Q: How can a small helical binder cover a site made largely of greasy side chains on beta strands, while also satisfying the backbone groups and aspartates among them? That is the problem posed by this gp53-like domain-containing protein from Enterobacterales.

The target sequence, possibly a single domain, is: MPNSGRTVILLNLGLGDIALAGVGTGLLGGQSSNGYWKFPGIIDGERKELIMQWYTAIATQAGAITVNFPIPFPNTFLADAVLPGGSGTALVNGGNVSQISRQLYCNNPMSVAVITIGY

The starting minibinder, 65 residues long, is: SKELEEIIKILQQLLTNIADLKKSLKKKIKNGSKDKRIREVLEILLEYYKITKQQLKEAEARKNQ

Modelled complex:
Amino acid sequence: MPNSGRTVILLNLGLGDIALAGVGTGLLGGQSSNGYWKFPGIIDGERKELIMQWYTAIATQAGAITVNFPIPFPNTFLADAVLPGGSGTALVNGGNVSQISRQLYCNNPMSVAVITIGY
Amino acid sequence: SKELEEIIKILQQLLTNIADLKKSLKKKIKNGSKDKRIREVLEILLEYYKITKQQLKEAEARKNQ
Repeated sequence: MPNSGRTVILLNLGLGDIALAGVGTGLLGGQSSNGYWKFPGIIDGERKELIMQWYTAIATQAGAITVNFPIPFPNTFLADAVLPGGSGTALVNGGNVSQISRQLYCNNPMSVAVITIGY
Repeated sequence: SKELEEIIKILQQLLTNIADLKKSLKKKIKNGSKDKRIREVLEILLEYYKITKQQLKEAEARKNQ
């Protein structure tokens, strides 16, 4: 029952149906780990779970990398915040997206933090 | 308790993540996005930011009991 106390506290704080057991271990065990949050909301006239996901990617050389989301989006990717680490000349451009992954183009080796929103 | 401290860290990270997404979503709108879902998502995230901020305040208060 490793996360039952956290689940009860989160429900009592009104944060909704958060799937924390397997994914919350990153937040609950340390910073910069992969995870996600689900927020109920109305999107395009329908009740959906908006999903915010965070994860890191490592580019070992300049070029394209593909990064899997912590969980698939049931419907679609919408947007992300891409936060390159390392030197001040680091640049990252987005490429192809799907329900399961996103392509990033990195101008040199770097660590990239990504926060992604979709549903 | 240790669980409460972990919840506080989760709430802090949630606030930071929402703030970063807000910047990115506003940039998409400024750059001409016509997707109404971007504004809908911003509205949802702003409401959860308020809730999360209040819950963080309450969790911090409980930690000091």

A: It begins with two helices laid against the site. All structures and binding effects here are model predictions, so experiments might show something different.

Q: What happens with p.Leu25Gly in the binder's first helix, plus p.Tyr48Arg and p.Gln55His in its second?

A: Predicted affinity decreases sharply from the start, and no reliable pose emerges. Originally, Tyr48 rests on target Phe39 and Pro40, Gln55 meets target Leu13, and Leu25 grazes target Ala79 and Ile117. Glycine may destabilize the helix, but the swaps cannot be judged separately.

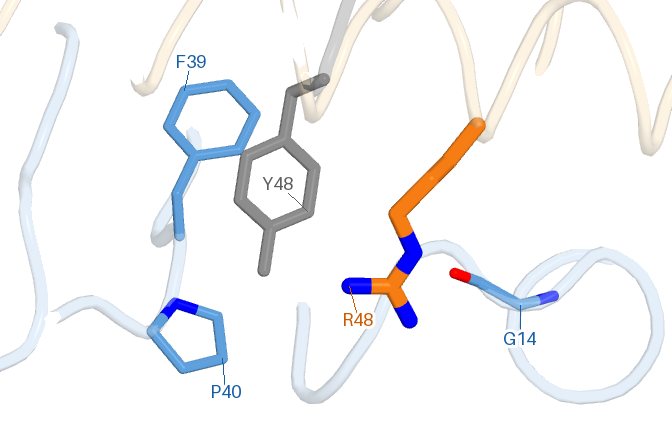
The p.Tyr48Arg swap is overlaid on the earlier pose, old side chain gray and new orange, with target Gly14, Phe39 and Pro40 in blue. Here and below, any dashes link polar atoms that lie close in one sampled model; some don't hold up in repeat predictions, and the text doesn't count them.

Q: And p.Glu6Asn and p.Leu25Phe in the first helix, with p.Glu58Ala in the second?

A: This mutant comes out far behind in the prediction. Phe25 settles against target Ala79 and Ile117, but binder position 6 loses its salt bridge to target Arg6, and binder Ser24 loses its hydrogen bond to the backbone of target Asp80. Those losses may outweigh the added packing.

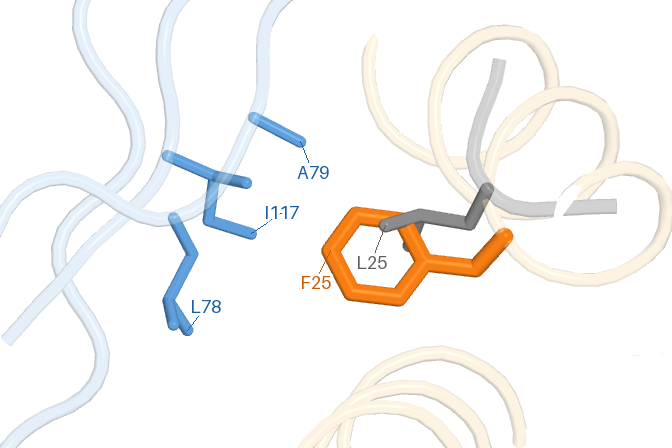
The p.Leu25Phe swap appears with target Leu78, Ala79 and Ile117.

Q: What does p.Leu14Ala do in the first helix?

A: Predicted affinity decreases. Alanine still touches target Trp37, but a methyl group probably covers less of the ring than leucine does. Binder Tyr48 also loses its hydrogen bond to the backbone of target Pro40.

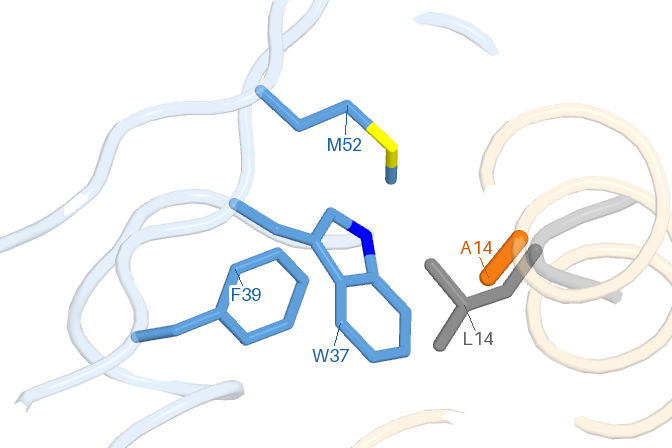
Target Trp37, Phe39 and Met52 are drawn around p.Leu14Ala.

Q: What about p.Gln13Lys next door?

A: Predicted affinity increases, making this mutant the current lead. Glutamine has no lasting contact, whereas lysine lies against target Trp54, plausibly because its long, positively charged side chain suits an aromatic face. Binder Leu14 now reaches that ring too.

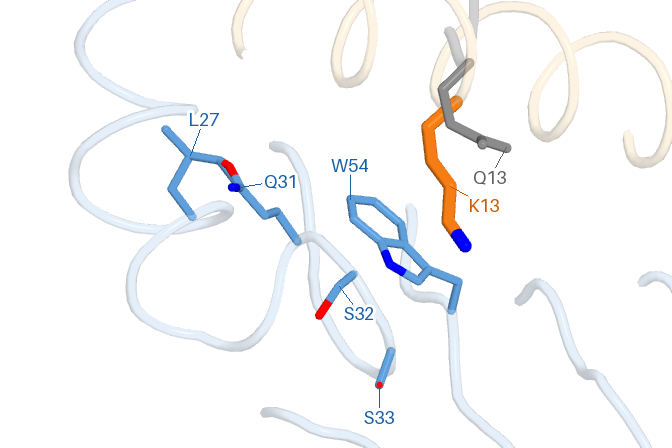
The p.Gln13Lys swap is shown with target Leu27, Gln31, Ser32, Ser33 and Trp54.

Q: With Lys13 carried forward, how does p.Ser1Arg fare?

A: It comes out behind in the prediction. Neither residue at the binder's amino terminus holds a steady contact with the target, so the contacts leave this unexplained.

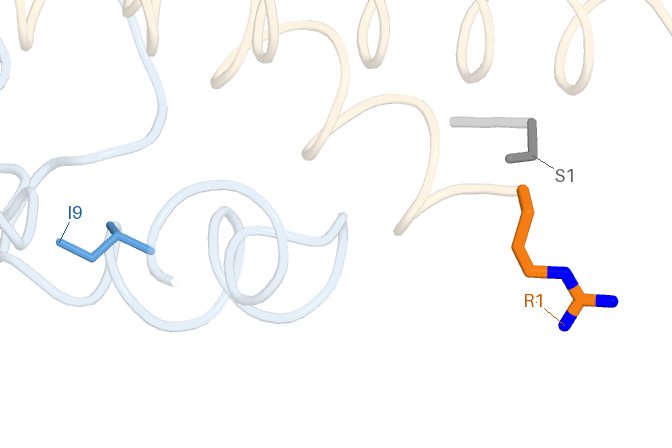
Target Ile9 is drawn with p.Ser1Arg.

Q: And p.Arg37Leu in the second helix?

A: Predicted affinity decreases greatly. Arginine lies against target Ile43, Leu78 and Tyr119 and hydrogen-bonds to that tyrosine, while leucine keeps only target Leu78. This patch seems to suit a long side chain with a polar tip, which leucine cannot supply.

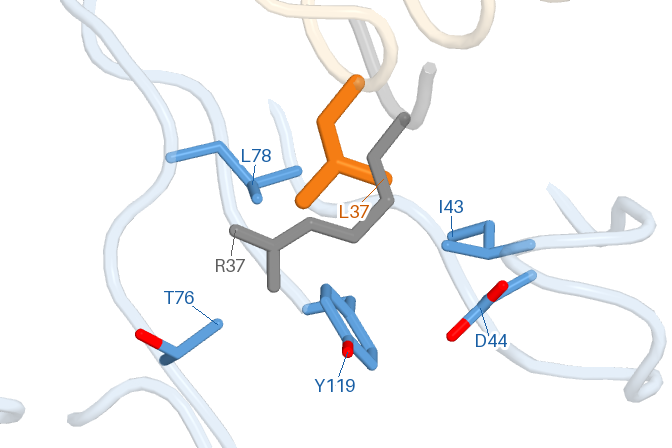
The p.Arg37Leu swap appears with target Ile43, Asp44, Thr76, Leu78 and Tyr119.

Q: What comes of combining p.Leu25Arg, p.Arg37Tyr and p.Tyr48Glu across both helices?

A: The mutant falls far behind in the prediction and cannot be placed on the target with confidence. It replaces the binder's hydrogen-bond donors to target Tyr119 and Pro40, and puts a charge where leucine brushes target Ala79. Losing binder Arg37 is a plausible cause, though not isolated here.

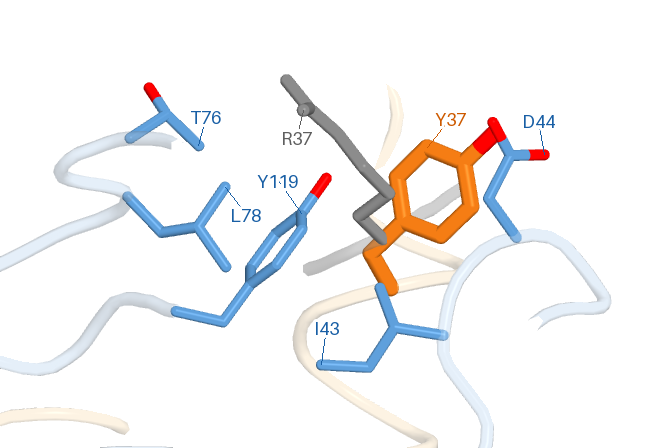
The p.Arg37Tyr swap is overlaid on the earlier pose beside target Ile43, Asp44, Thr76, Leu78 and Tyr119.

Q: How does p.Tyr48Ile do alone?

A: Predicted affinity is about unchanged, and the current lead stays. Isoleucine gives up the hydrogen bond to target Pro40, but keeps target Phe39 and adds target Trp37 as the pose shifts. That bond appears dispensable when other contacts can compensate.

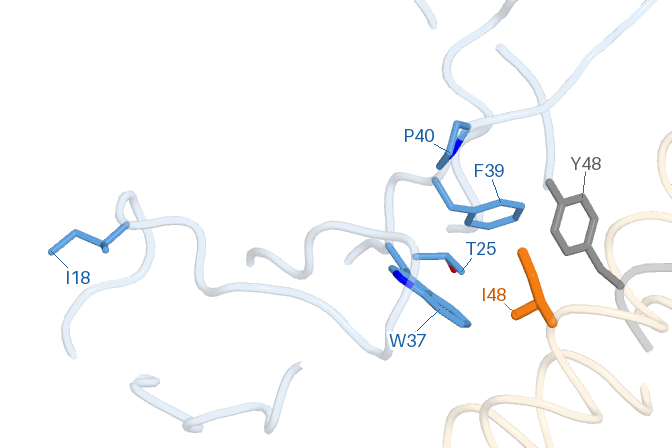
Target Ile18, Thr25, Trp37, Phe39 and Pro40 are drawn with p.Tyr48Ile.

Q: And p.Leu45Val, a turn away on the second helix?

A: It comes out roughly level in the prediction. Leucine touches target Phe39 and Leu50, while the shorter valine only skims target Ile117. Binder Ile44 picks up target Phe39, perhaps offsetting the loss.

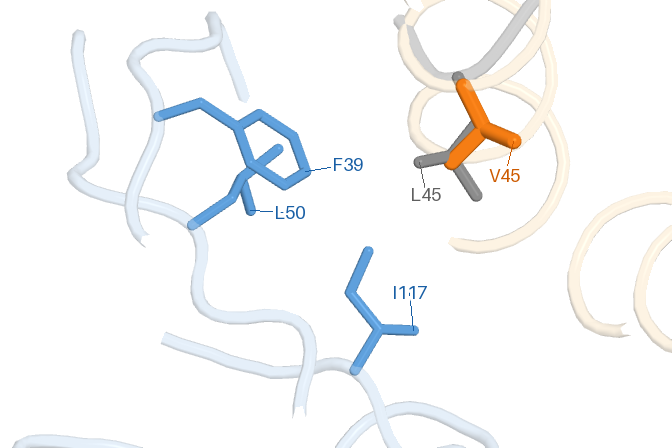
The p.Leu45Val swap is shown with target Phe39, Leu50 and Ile117.

Q: What about p.Ser24His and p.Leu25Arg in the first helix, with p.Glu58Ser in the second?

A: Predicted affinity decreases steeply. None of the new residues holds a target contact, and the serine's hydrogen bond to the backbone of target Asp80 disappears. The pose moves, taking binder Leu14 off target Trp37 and Trp54. Histidine may be too bulky for the serine's place, though the other swaps could contribute.

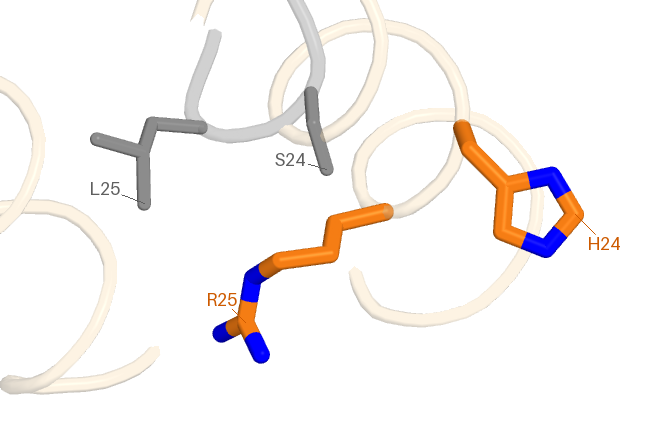
The swaps p.Ser24His and p.Leu25Arg are shown with the old binder overlaid on the new pose and no target residue near enough to draw.

Q: How do p.Ile7Leu and p.Lys13Glu in the first helix fare alongside p.Glu58Asp?

A: Together they come out behind in the prediction. Binder position 7 trades target Leu10 for target Leu13 and Leu15, and position 58 loses its faint contacts. Glu13 only brushes target Gly29 and Gly30, and both it and binder Leu14 are off target Trp54. Uncovering that ring may be the cost.

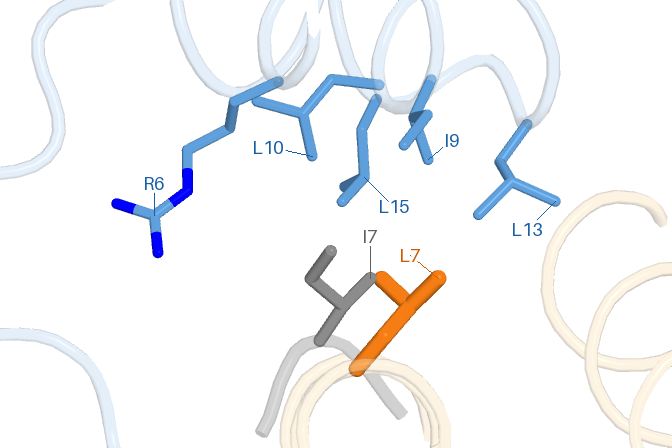
The p.Ile7Leu swap appears with target Arg6, Ile9, Leu10, Leu13 and Leu15.

Q: And p.Ile7Val, p.Leu14Phe and p.Leu21Tyr, all along the first helix?

A: There is a large decrease in predicted affinity. Tyr21 gains a hydrogen bond to the backbone of target Gln53, but Val7 loses target Leu10, and Phe14 exchanges target Trp54 for target Phe39. Binder Lys13 and Asn17 also lose packing, suggesting that the larger rings disturb how the helix sits.

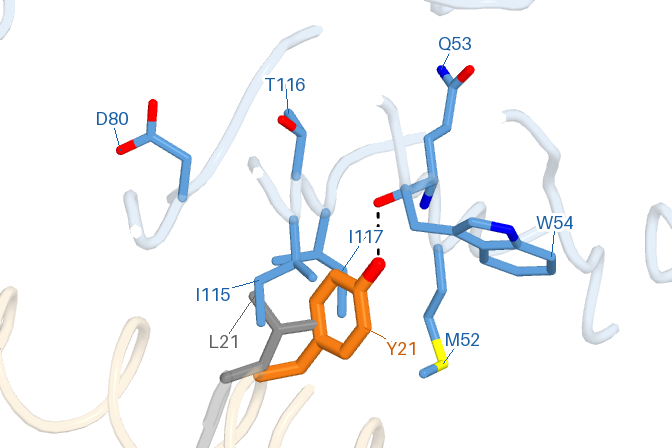
Target Met52, Gln53, Trp54, Asp80, Ile115, Thr116 and Ile117 are drawn around p.Leu21Tyr.

Q: What happens with p.Ile18Val in the first helix and p.Gln55Met and p.Arg62Trp in the second?

A: The prediction puts this mutant far behind. Val18 still meets target Met52, Met55 still meets target Leu15, and Trp62 rests on target Asn3, whereas arginine grazes target Ile9 and Asn12. These modest changes do not explain so large a drop.

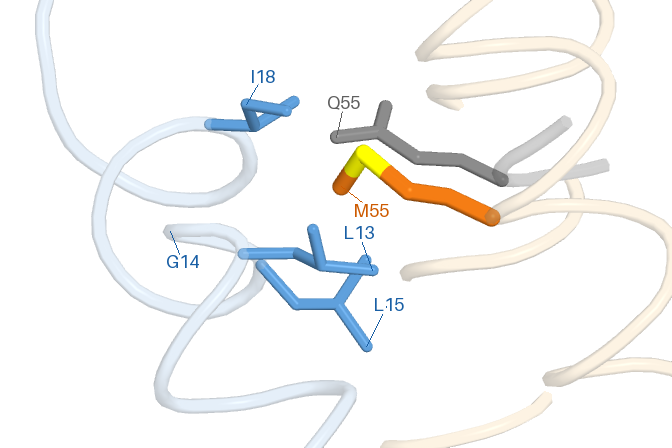
The p.Gln55Met swap is shown with target Leu13, Gly14, Leu15 and Ile18.

Q: What does p.Lys13Asn do?

A: Predicted affinity holds about steady, so lysine stays. Asparagine leaves target Trp54 and hydrogen-bonds to the backbone of target Leu27, while binder Lys9 gains target Leu28. Position 13 apparently has more than one way to contribute, and need not be positive.

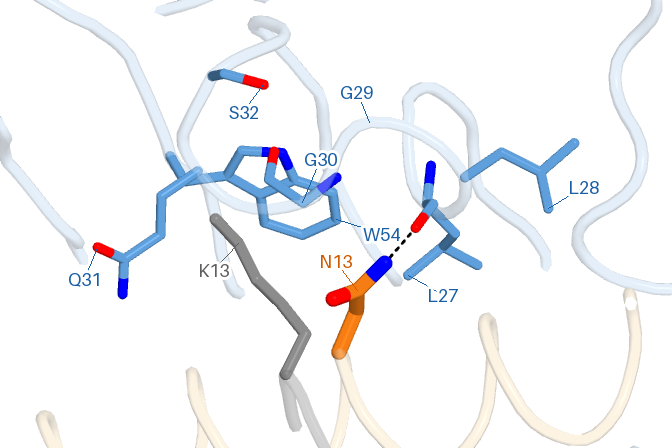
The p.Lys13Asn swap appears with target Leu27 through Ser32 and Trp54.

Q: How about p.Glu6Lys, p.Ile18Met and p.Asp20Tyr in the first helix?

A: This mutant comes out ahead in the prediction and becomes the current lead. Lys6 lies on target Leu28, whereas glutamate in the previous lead only grazes target Arg6. Met18 keeps target Met52 and adds target Phe39, while Tyr20 keeps target Ile115 and adds target Leu83. Wider coverage of nonpolar surface probably helps, but no single swap can take the credit.

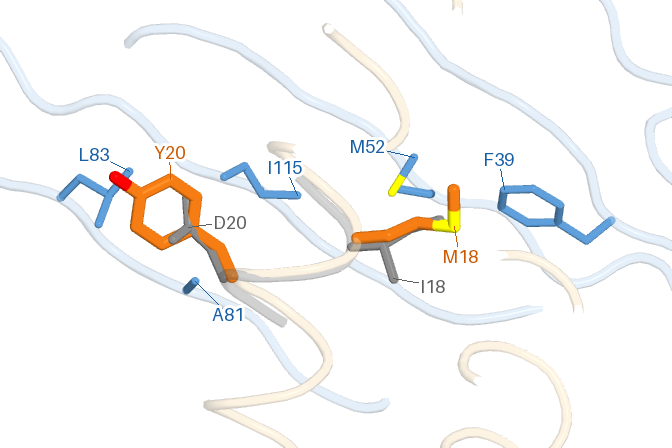
The swaps p.Asp20Tyr and p.Ile18Met are drawn with target Phe39, Met52, Ala81, Leu83 and Ile115.

Q: With those three kept, what follows from p.Asn17Gln, p.Tyr48Lys and, in the loop, p.Asp35Asn?

A: Predicted affinity barely moves. Gln17, in the first helix, retains target Met52, Trp54 and Ile115, and Asn35 still just brushes target Leu78. Lys48 loses the bond to target Pro40 but lies against target Trp37 and Phe39, its hydrocarbon stem perhaps serving as isoleucine does.

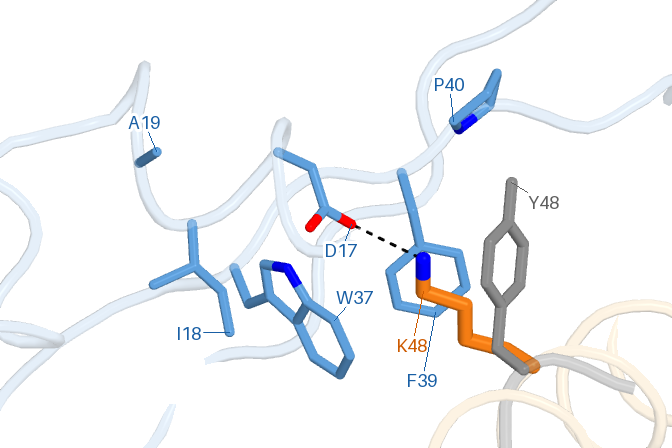
Target Asp17, Ile18, Ala19, Trp37, Phe39 and Pro40 are shown with p.Tyr48Lys.

Q: And p.Ile7Val, p.Tyr20Phe and p.Leu21Ile?

A: The prediction is roughly a tie with the current lead. Phe20 keeps target Leu83 and Ile115, suggesting that the hydroxyl matters little. Ile21 retains target Asp80, Ile115 and Ile117 but loses target Met52 and Thr116. Val7 sits more firmly on target Ile9, Leu10 and Leu13, so gains and losses may cancel.

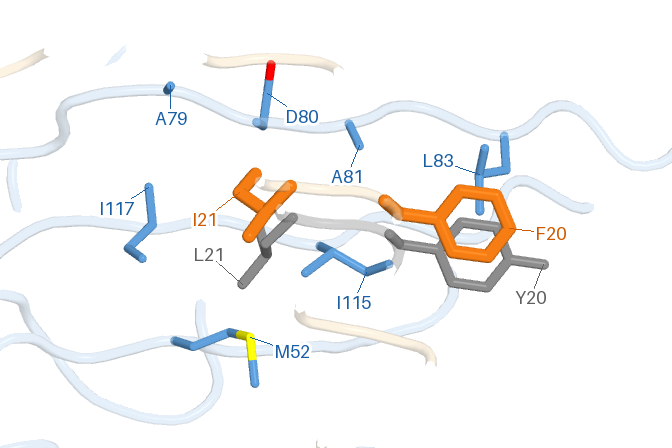
The swaps p.Leu21Ile and p.Tyr20Phe appear with target Met52, Ala79, Asp80, Ala81, Leu83, Ile115 and Ile117.

Q: What about p.Lys13Phe and p.Tyr20Glu, with p.Glu40Gln in the second helix?

A: Predicted affinity is again much the same. Phe13 keeps target Trp54, and Glu20 still reaches target Leu83 and Ile115, so reach may matter more there than a ring. Gln40 keeps the hydrogen bond to the backbone of target Asp44 and also bonds to its side chain, which could mask a loss elsewhere.

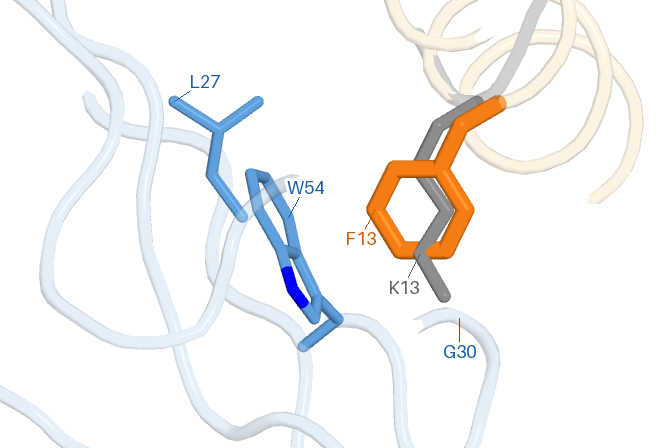
The p.Lys13Phe swap is drawn with target Leu27, Gly30 and Trp54.

Q: Which design is best overall?

A: The one carrying p.Glu6Lys, p.Gln13Lys, p.Ile18Met and p.Asp20Tyr. It comes out far ahead of the start in the prediction, with a confidently modelled interface.

Its sequence is: SKELEKIIKILQKLLTNMAYLKKSLKKKIKNGSKDKRIREVLEILLEYYKITKQQLKEAEARKNQ

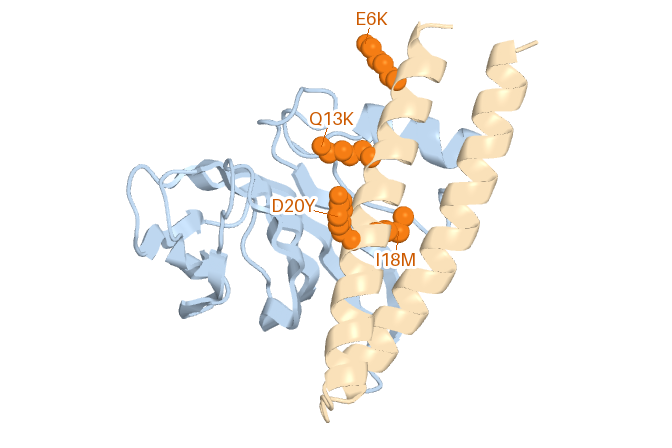
The whole final complex shows the target in pale blue and the binder in pale orange, with side chains that differ from the start as orange spheres.

Q: So what does this target want from a binder?

A: The predictions favor broad coverage of its nonpolar strands. On the first helix, aliphatic Ile10, Leu14 and Leu21, helped by Asn17 and flexible Met18, cover target Trp37, Phe39, Met52, Trp54, Ile115 and Ile117. Binder position 13 does best when it engages target Trp54 or nearby backbone, and position 20 appears to suit a side chain that reaches target Leu83.

On the second helix, the predictions favor Arg37, with its long stem and hydrogen bond to target Tyr119. Binder Val41 and Ile44 supply nonpolar packing, while positions 45 and 48 tolerate some change. Small, polar Ser24 on the first helix and Glu40 on the second bond to the target's backbone.

The predictions argue against alanine at binder position 14 and leucine at 37. With less certainty, because the swaps come in groups, they also disfavor glutamate at 13, large rings at 14 and 21 together, and replacing binder Ser24 or Leu25.